Target, the Pseudomonas chemotaxis protein CheY: MINKALRIMIADPQHHQRLRLEQDFNRQGYYAIAPVSSLDEMLTLLDYGGLGFDLVLVNASLAASERFDLSAYCLEHPRVGQALIYAVPQRQTA

Starting design, a 93-residue minibinder: MKELRKAVRLSLEYVKYLNKNGKQIKQITTDFDNGIITLYPADGSEPEVYEVDPENLEAFFESVEKELEEAEGKDIQEIFAEKAKKFKKKHNN

In silico complex, binder last:
Amino acid sequence: MINKALRIMIADPQHHQRLRLEQDFNRQGYYAIAPVSSLDEMLTLLDYGGLGFDLVLVNASLAASERFDLSAYCLEHPRVGQALIYAVPQRQTA
Amino acid sequence: MKELRKAVRLSLEYVKYLNKNGKQIKQITTDFDNGIITLYPADGSEPEVYEVDPENLEAFFESVEKELEEAEGKDIQEIFAEKAKKFKKKHNN
């Protein structure tokens, strides 16, 4: 059974990718979307966001410095229900 | 970006599947350029790594999504293992 009130974070530095992902979620009836564009913003919302997120989609390039282990952070954070970390080419259409 | 949209859809079906079957993958890492998918079990066991031909990623995710919708009681890791074999990168060029 799908919960349409799912809280979803989209953490991606690339504006067009965030917009396309949010639009796809909106088309499927998911409107509780928190788009963020930087690692600092992501961490702030996860640390102070209250209820947390059922799904966190994050572009690996957000933590391109190897000082931050994005995978370990998401695995261990109590406010992340499920995480999807993706790596895509930096160039995109249009 | 078609592969990314399929990965997003898969994550939603995965949450539905786990709520129904009581098994959890906490994290999925997808490298679209190389076709590498890593599943991190919620119980802390060793992550499982699958390699899929990147040209077939869309078909791979569609096949996994369909199986997750239809299968009851089947482990998500078994589904990924089966589908990865079908969509594995073959030697070419």
């Amino acid at each position: 059974m799908i919960n349409k009130a799912l809280r979803i974070m989209i953490a991606d530095p690339q504006h067009h990718q965030r917009l396309r992902l949010e639009q796809d979620f909106n088309r499927q009836g998911y409107y509780a979307i928190a788009p963020v564009s930087s690692l600092d913003e992501m961490l702030t919302l996860l640390d102070y966001g209250g209820l947390g997120f059922d799904l966190v989609l994050v572009n690996a390039s957000l933590a391109a410095s190897e000082r931050f282990d994005l995978s370990a952070y998401c695995l261990e954070h109590p406010r992340v229900g499920q995480a999807l970390i993706y790596a895509v080419p930096q160039r995109q259409t249009a | 970006m078609k592969e990314l949209r399929k990965a997003v859809r898969l994550s939603l079906e995965y949450v539905k599947y786990l709520n129904k079957n009581g098994k959890q993958i906490k994290q999925i890492t997808t490298d679209f350029d190389n076709g590498i998918i890593t599943l991190y079990p919620a119980d802390g066991s060793e992550p499982e790594v699958y390699e899929v031909d990147p040209e077939n990623l869309e078909a791979f995710f569609e096949s996994v999504e369909k199986e997750l919708e239809e299968a009851e009681g089947k482990d998500i890791q078994e589904i990924f293992a089966e589908k990865a074999k079908k969509f594995k990168k073959k030697h070419n060029n």

The binder's first strand pairs with the target strand running from Gln82 to Ala87, through backbone hydrogen bonds from binder Lys26, Ile28 and Thr30. At one end, binder Lys26, Gln27 and Tyr40 meet the target helix bearing Ser71 and Leu75. At the other, binder Phe32 rests against target Tyr86 and Val88. The binder's first helix lies across target Leu21 and Phe25.

All structures, and every effect of a mutation on binding, are computed rather than measured. Each mutant is built on and compared with the template, the best design so far.

## Mutant 1

For the p.Asn19Arg and p.Thr29Glu variant, we'd expect stronger binding than the starting design's. On the binder's first helix, Asn19 has no steady partner, whereas arginine forms a salt bridge with target Asp54. On the strand, Glu29 keeps threonine's contact with target Ile85 and adds a hydrogen bond to target Ser71. Either longer polar side chain could account for the gain. Both carry forward into the template.

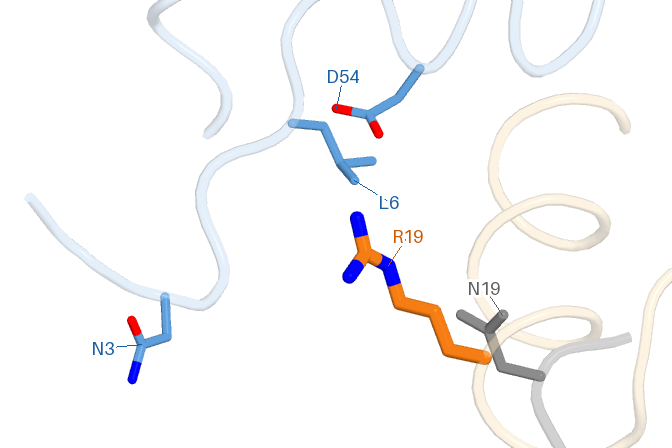
p.Asn19Arg, with the old side chain gray, the new one orange, and target Asn3, Leu6 and Asp54 blue. Only one of the repeated predictions is pictured each time, with dashes for its possible hydrogen bonds; the description keeps to bonds found in a majority of the models.

## Mutant 2

Applied to this binder, p.Met1Phe and p.Ile25Val are predicted to be neutral. The N-terminal residue trades target Pro89 for Gln17 and Arg20. Loop position 25 keeps its backbone hydrogen bond to target Gln82, which needs no particular side chain. The template stays.

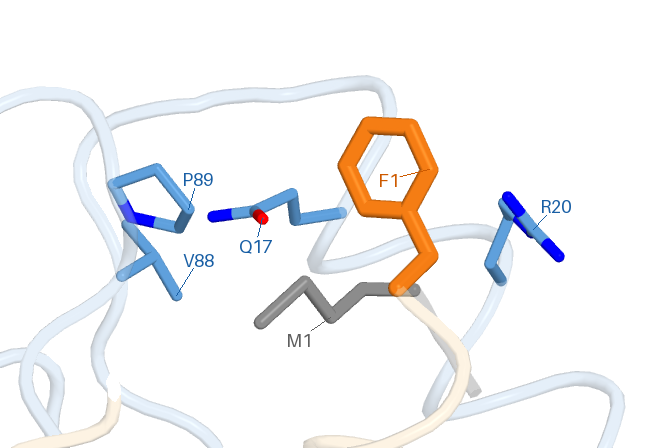
p.Met1Phe with target Gln17, Arg20, Val88 and Pro89.

## Mutant 3

In the model, p.Thr30Val and p.Phe32Trp render the binder neither more nor less potent. Val30 extends the strand's backbone pairing to target Val88. In the following loop, Trp32 still touches target Tyr86 but loses the backbone bond to Ala87. These shifts may offset each other, and neither mutation is kept.

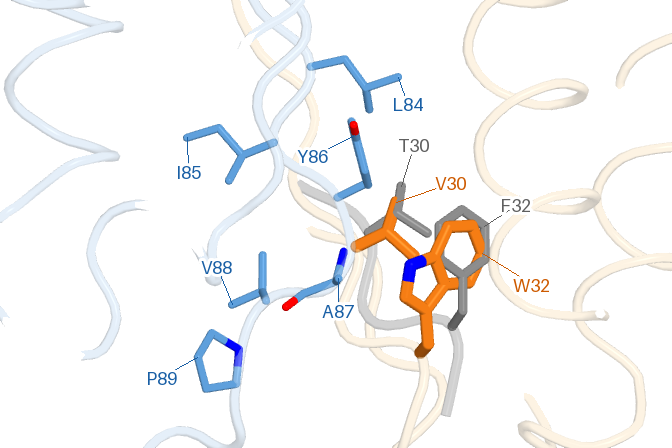
p.Thr30Val and p.Phe32Trp with target Leu84 through Pro89.

## Mutant 4

Owing to p.Ser11Thr and p.Lys26Phe, the complex is predicted to weaken. Strand residue Lys26 hydrogen-bonds to the backbone of target Cys74, Leu75 and Val80, around a helix end where exposed carbonyls suit an amine. Phenylalanine loses those bonds and the pairing with target Ala83, making only a backbone bond to Gln82. Helix residue Thr11 merely adds contact with target Leu84, so the lysine's loss is the likelier cause. The template stands.

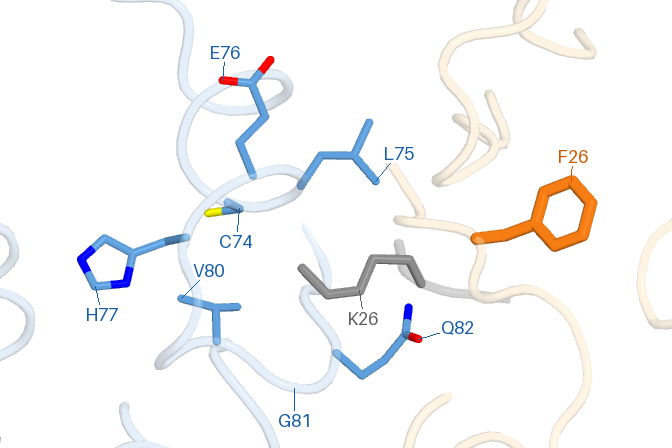
p.Lys26Phe with target Cys74, Leu75, Val80, Gly81 and Gln82.

## Mutant 5

With p.Val15Trp, predicted binding stays put. This helix position keeps its contact with target Leu6, and the larger ring also reaches Gln82. The extra bulk brings no evident benefit, so valine remains.

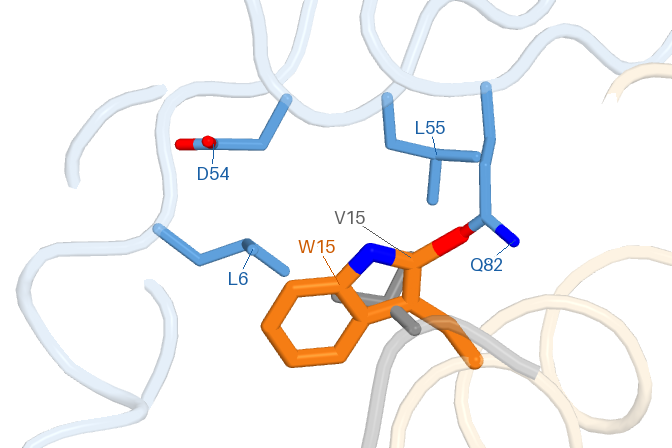
p.Val15Trp with target Leu6, Asp54, Leu55 and Gln82.

## Mutant 6

For the p.Lys26Leu and p.Gln27Ser variant, we'd expect weaker binding than the template's. Leu26 preserves the pairing with target Ala83 and contact with Leu75, but cannot make lysine's side-chain hydrogen bonds. The short Ser27 loses glutamine's bonds to the backbone of target Ser71 and Leu75. Strand pairing alone seems insufficient here, though the two losses cannot be separated. Both mutations are dropped.

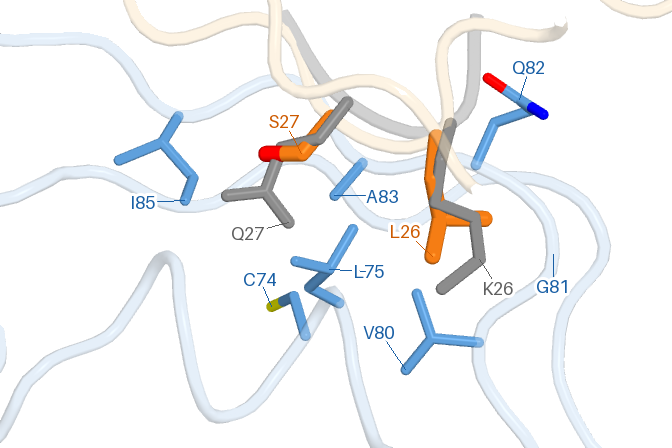
p.Lys26Leu and p.Gln27Ser with target Cys74, Leu75, Val80, Ala83 and Ile85.

## Mutant 7

Applied to this binder, p.Asp33Tyr is predicted to be neutral. Both side chains lean on target Pro89 from the binder's loop, suggesting that this contact needs no charge. The template is unchanged.

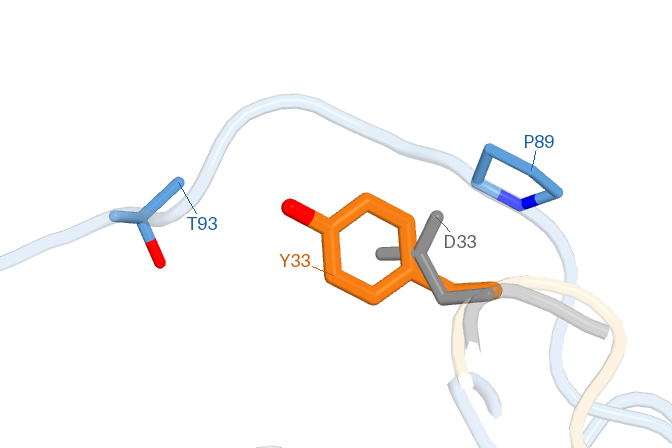
p.Asp33Tyr with target Pro89 and Thr93.

## Mutant 8

Together, p.Arg9Glu and p.Phe32Leu leave the binder's computed potency unchanged. Helix residue Arg9 only grazes target Gln28, so little is lost when glutamate finds no partner. Leu32 gives up target Tyr86 and the backbone bond to Ala87, yet retains nonpolar contact with Val88, which may suffice. Neither is adopted.

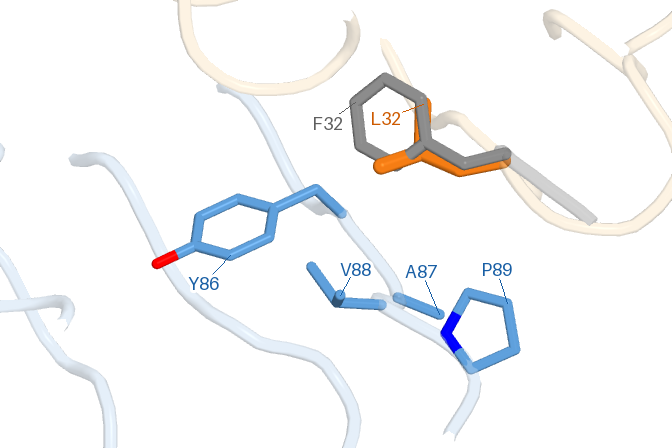
p.Phe32Leu with target Tyr86 through Pro89.

## Mutant 9

With p.Ile28Leu, the complex is expected to hold as before. Leucine reproduces isoleucine's backbone bonds to target Ala83 and Ile85 and its fit against Leu84. Either aliphatic shape appears to serve this strand position, and isoleucine stays.

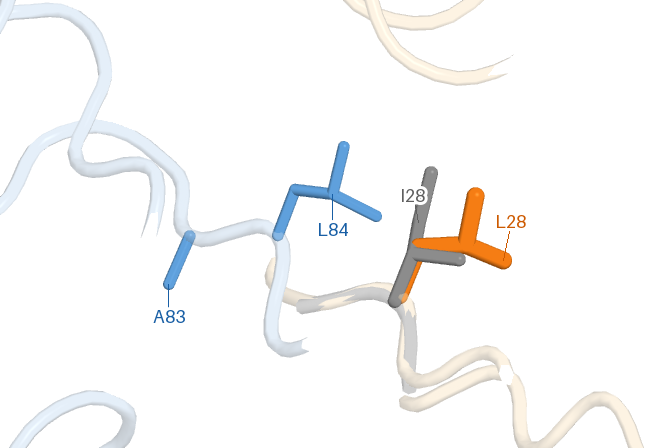
p.Ile28Leu with target Ala83 and Leu84.

## Mutant 10

With p.Arg5His and p.Val8Trp, modelled binding stays level. In the binder's helix, His5 forfeits arginine's salt bridge to target Asp24. Position 8 shifts from target Phe25 and Leu57 to Gln17, Arg20 and Leu21, where the broad ring may compensate for lost contacts. The template stays.

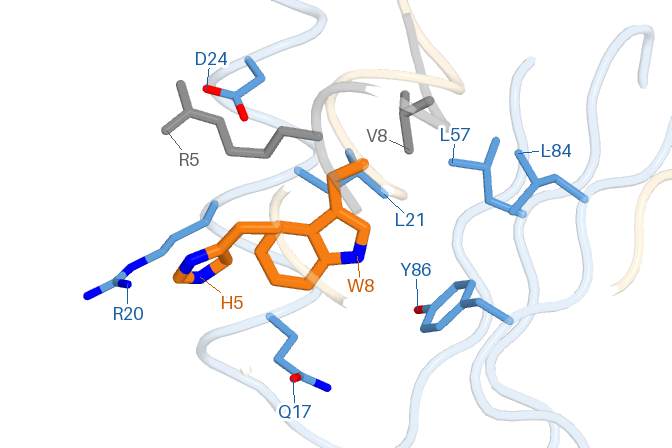
p.Val8Trp and p.Arg5His with target Gln17, Arg20, Leu21, Asp24 and Leu57.

## Mutant 11

For the p.Asp33Ser and p.Tyr40Phe variant, we'd expect binding on par with the template's. Ser33 only brushes target Pro89 and its neighbors. On the binder's second strand, Phe40 covers target Leu75 as tyrosine does, suggesting that the hydroxyl is dispensable. Neither carries forward.

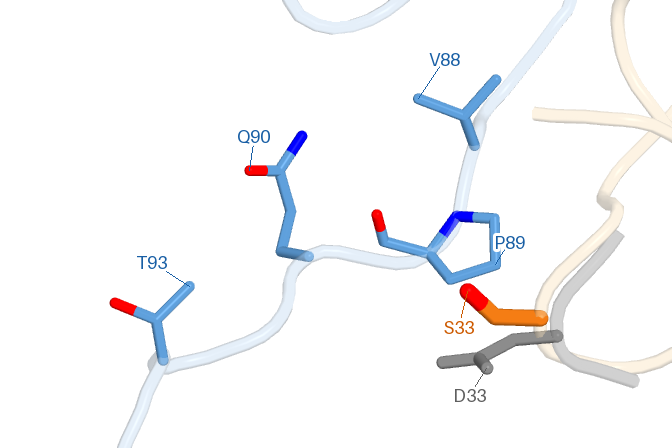
p.Asp33Ser with target Val88, Pro89, Gln90 and Thr93.

## Mutant 12

Applied to this binder, p.Lys16Arg is predicted to be neutral. Lysine makes no lasting contact from this helix position, while arginine hydrogen-bonds to target Tyr30. The new bond may do little more than replace bonds to water. Lysine remains.

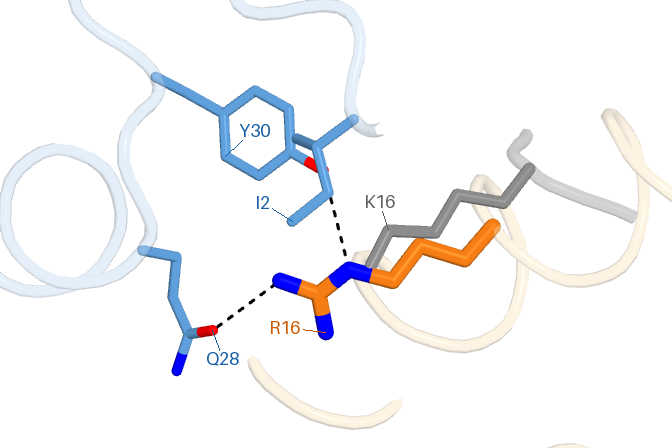
p.Lys16Arg with target Ile2, Gln28 and Tyr30.

## Mutant 13

In the model, p.Leu12Tyr and p.Tyr40Trp make the binder no more or less potent. Helix residue Tyr12 exchanges leucine's contacts with target Tyr30 and Leu55 for hydrogen bonds to the backbone of Asp24 and Phe25. Trp40 stays on target Leu75, while binder Phe32 and Asp33 lose contacts. Gains and losses seem to balance, and the template stands.

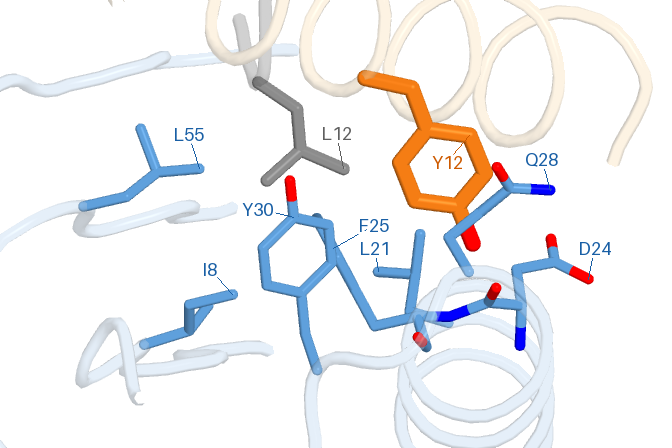
p.Leu12Tyr with target Asp24, Phe25, Gln28, Tyr30 and Leu55.

## Mutant 14

Owing to p.Thr30Ile and p.Asp33Glu, the complex is predicted to strengthen. Ile30 keeps the backbone bonds to target Ile85 and Ala87 and adds hydrophobic contact with Leu84, which neither threonine nor the earlier valine makes. Glu33 sits more loosely on target Pro89 than aspartate. Isoleucine's reach is a plausible explanation, although no mutant isolates it. Both mutations enter the template.

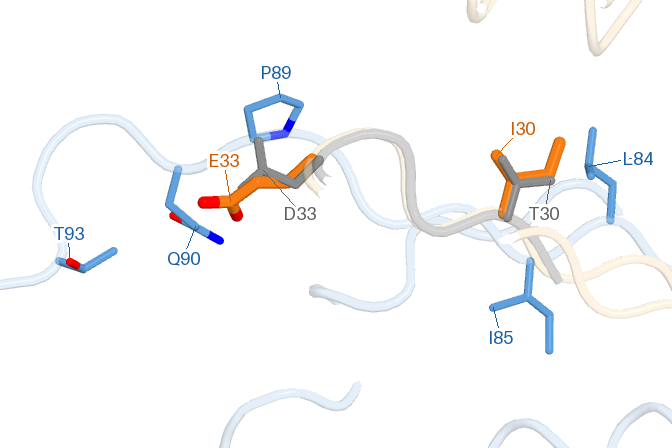
p.Thr30Ile and p.Asp33Glu with target Leu84, Ile85, Pro89, Gln90 and Thr93.

## Mutant 15

With p.Tyr14Ile, predicted binding goes up. Tyrosine rests against target Gln82 from the binder's helix, whereas isoleucine has no persistent partner. Elsewhere, binder Lys26 gains contact with target Val80, and binder Arg5 loses some with target Asp24. The contacts do not clearly explain the gain. This mutant becomes the template.

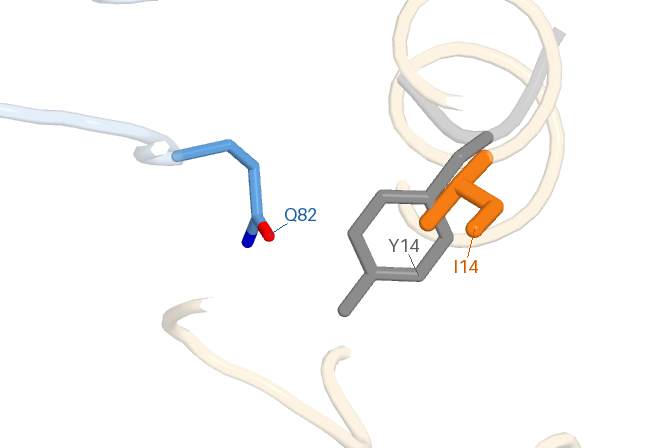
p.Tyr14Ile with target Gln82.

## Mutant 16

For the p.Arg5Asn and p.Gln27Val variant, we'd expect binding to match the template's. Asn5 loses the salt bridge to target Asp24, but binder Arg9 takes it up, and a positive charge near target Arg20 and Arg27 is removed. Val27 replaces glutamine's hydrogen bonds with close contact against target Ser71, Cys74, Leu75 and Ile85, perhaps compensating in a way serine cannot. Neither is kept.

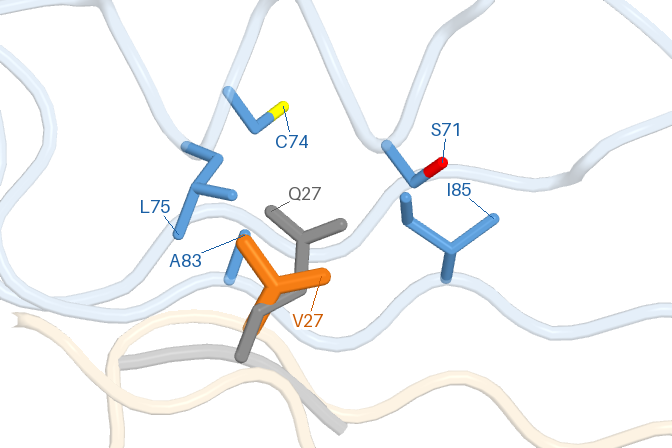
p.Gln27Val with target Ser71, Cys74, Leu75, Ala83 and Ile85.

## Mutant 17

Applied to this binder, p.Val15Thr and p.Phe32Trp are predicted to be neutral. The more polar Thr15 loosens valine's contacts with target Leu55 and Gln82. Trp32 leaves target Tyr86 but holds Val88 and the backbone bond to Ala87. New helix contacts with target Asp24 and Gln28 may offset the losses. The template stays.

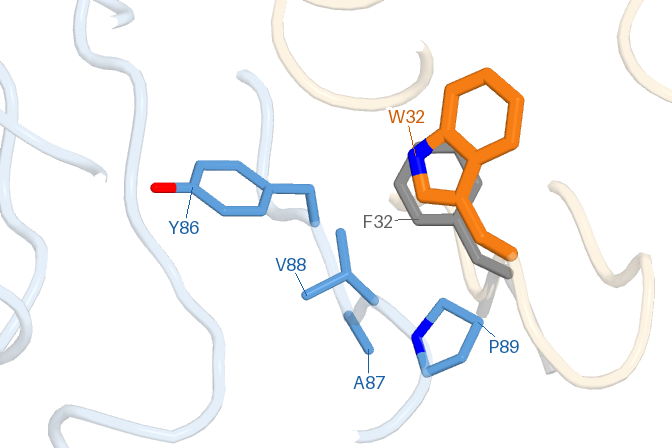
p.Phe32Trp with target Tyr86 through Pro89.

## Mutant 18

By computation, p.Ile25Thr renders the binder neither more nor less potent. This loop position hydrogen-bonds to target Gln82 before and after, so a hydrophobic side chain appears unnecessary. Isoleucine is retained.

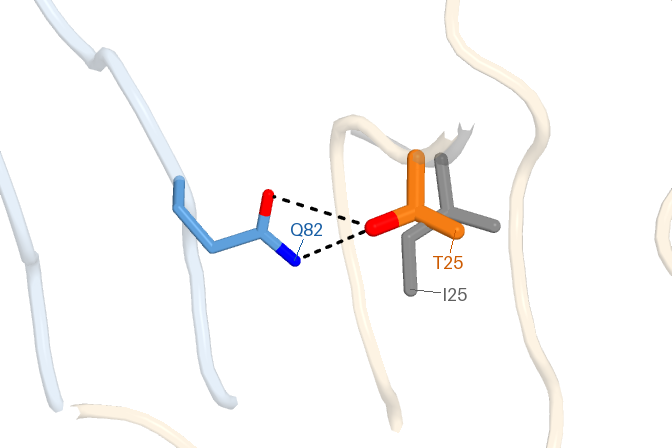
p.Ile25Thr with target Gln82.

## Mutant 19

With p.Phe32Leu and p.Glu55Lys, the complex is expected to stay as it is. Leu32 again gives up target Tyr86 while holding Val88, and here keeps the backbone bond to Ala87. Position 55, on the binder's second helix, has no steady target partner with either charge. Neither is adopted.

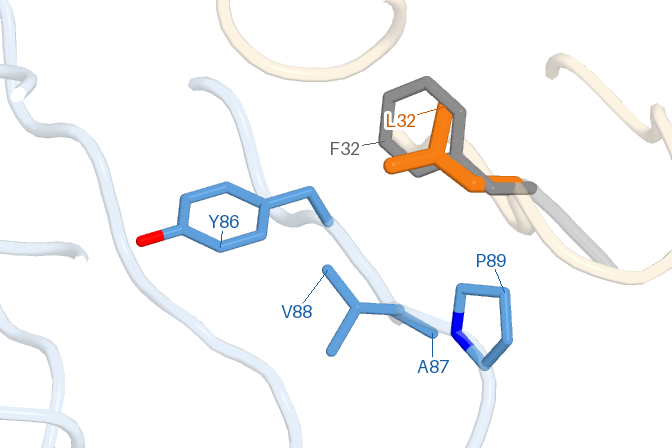
p.Phe32Leu with target Tyr86, Ala87, Val88 and Pro89.

## Final design

The best design is mutant 15, carrying p.Tyr14Ile, p.Asn19Arg, p.Thr29Glu, p.Thr30Ile and p.Asp33Glu. It is predicted to bind far better than the start, with a confidently modelled interface.

Its sequence: MKELRKAVRLSLEIVKYLRKNGKQIKQIEIDFENGIITLYPADGSEPEVYEVDPENLEAFFESVEKELEEAEGKDIQEIFAEKAKKFKKKHNN

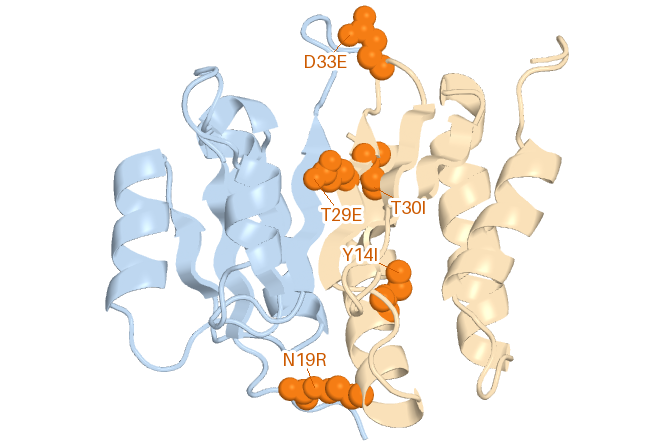
The final complex, with the target pale blue, the binder pale orange, and side chains that differ from the start as orange spheres.

## What the target wants

The predictions favor a binder strand that pairs with target Ala83, Ile85 and Ala87 through positions 26, 28, 30 and 32. They favor lysine at 26 to bond with the backbone around the target's helix end, and aliphatic residues at 28 and 30 that reach target Leu84. Position 27 accepts hydrogen-bonding glutamine or close-fitting valine.

On the binder's helix, the favored design sets nonpolar residues at 8, 12 and 15 against target Leu21, Phe25, Tyr30 and Leu55. Arginine at 19 and glutamate at 29, reaching target Asp54 and Ser71 respectively, are favored as a pair. Isoleucine is preferred to tyrosine at 14, for unclear reasons.

Binder position 32 tolerates several large hydrophobic residues, 40 accepts each aromatic tried, and 25 and 33 are permissive. Extra bulk at 8, 12 or 15 brings no predicted gain in these mutants. The main change to avoid is a hydrophobic replacement of binder Lys26, shared by both mutants predicted to bind more weakly, though never tested alone. Shortening binder Gln27 to serine is also suspect.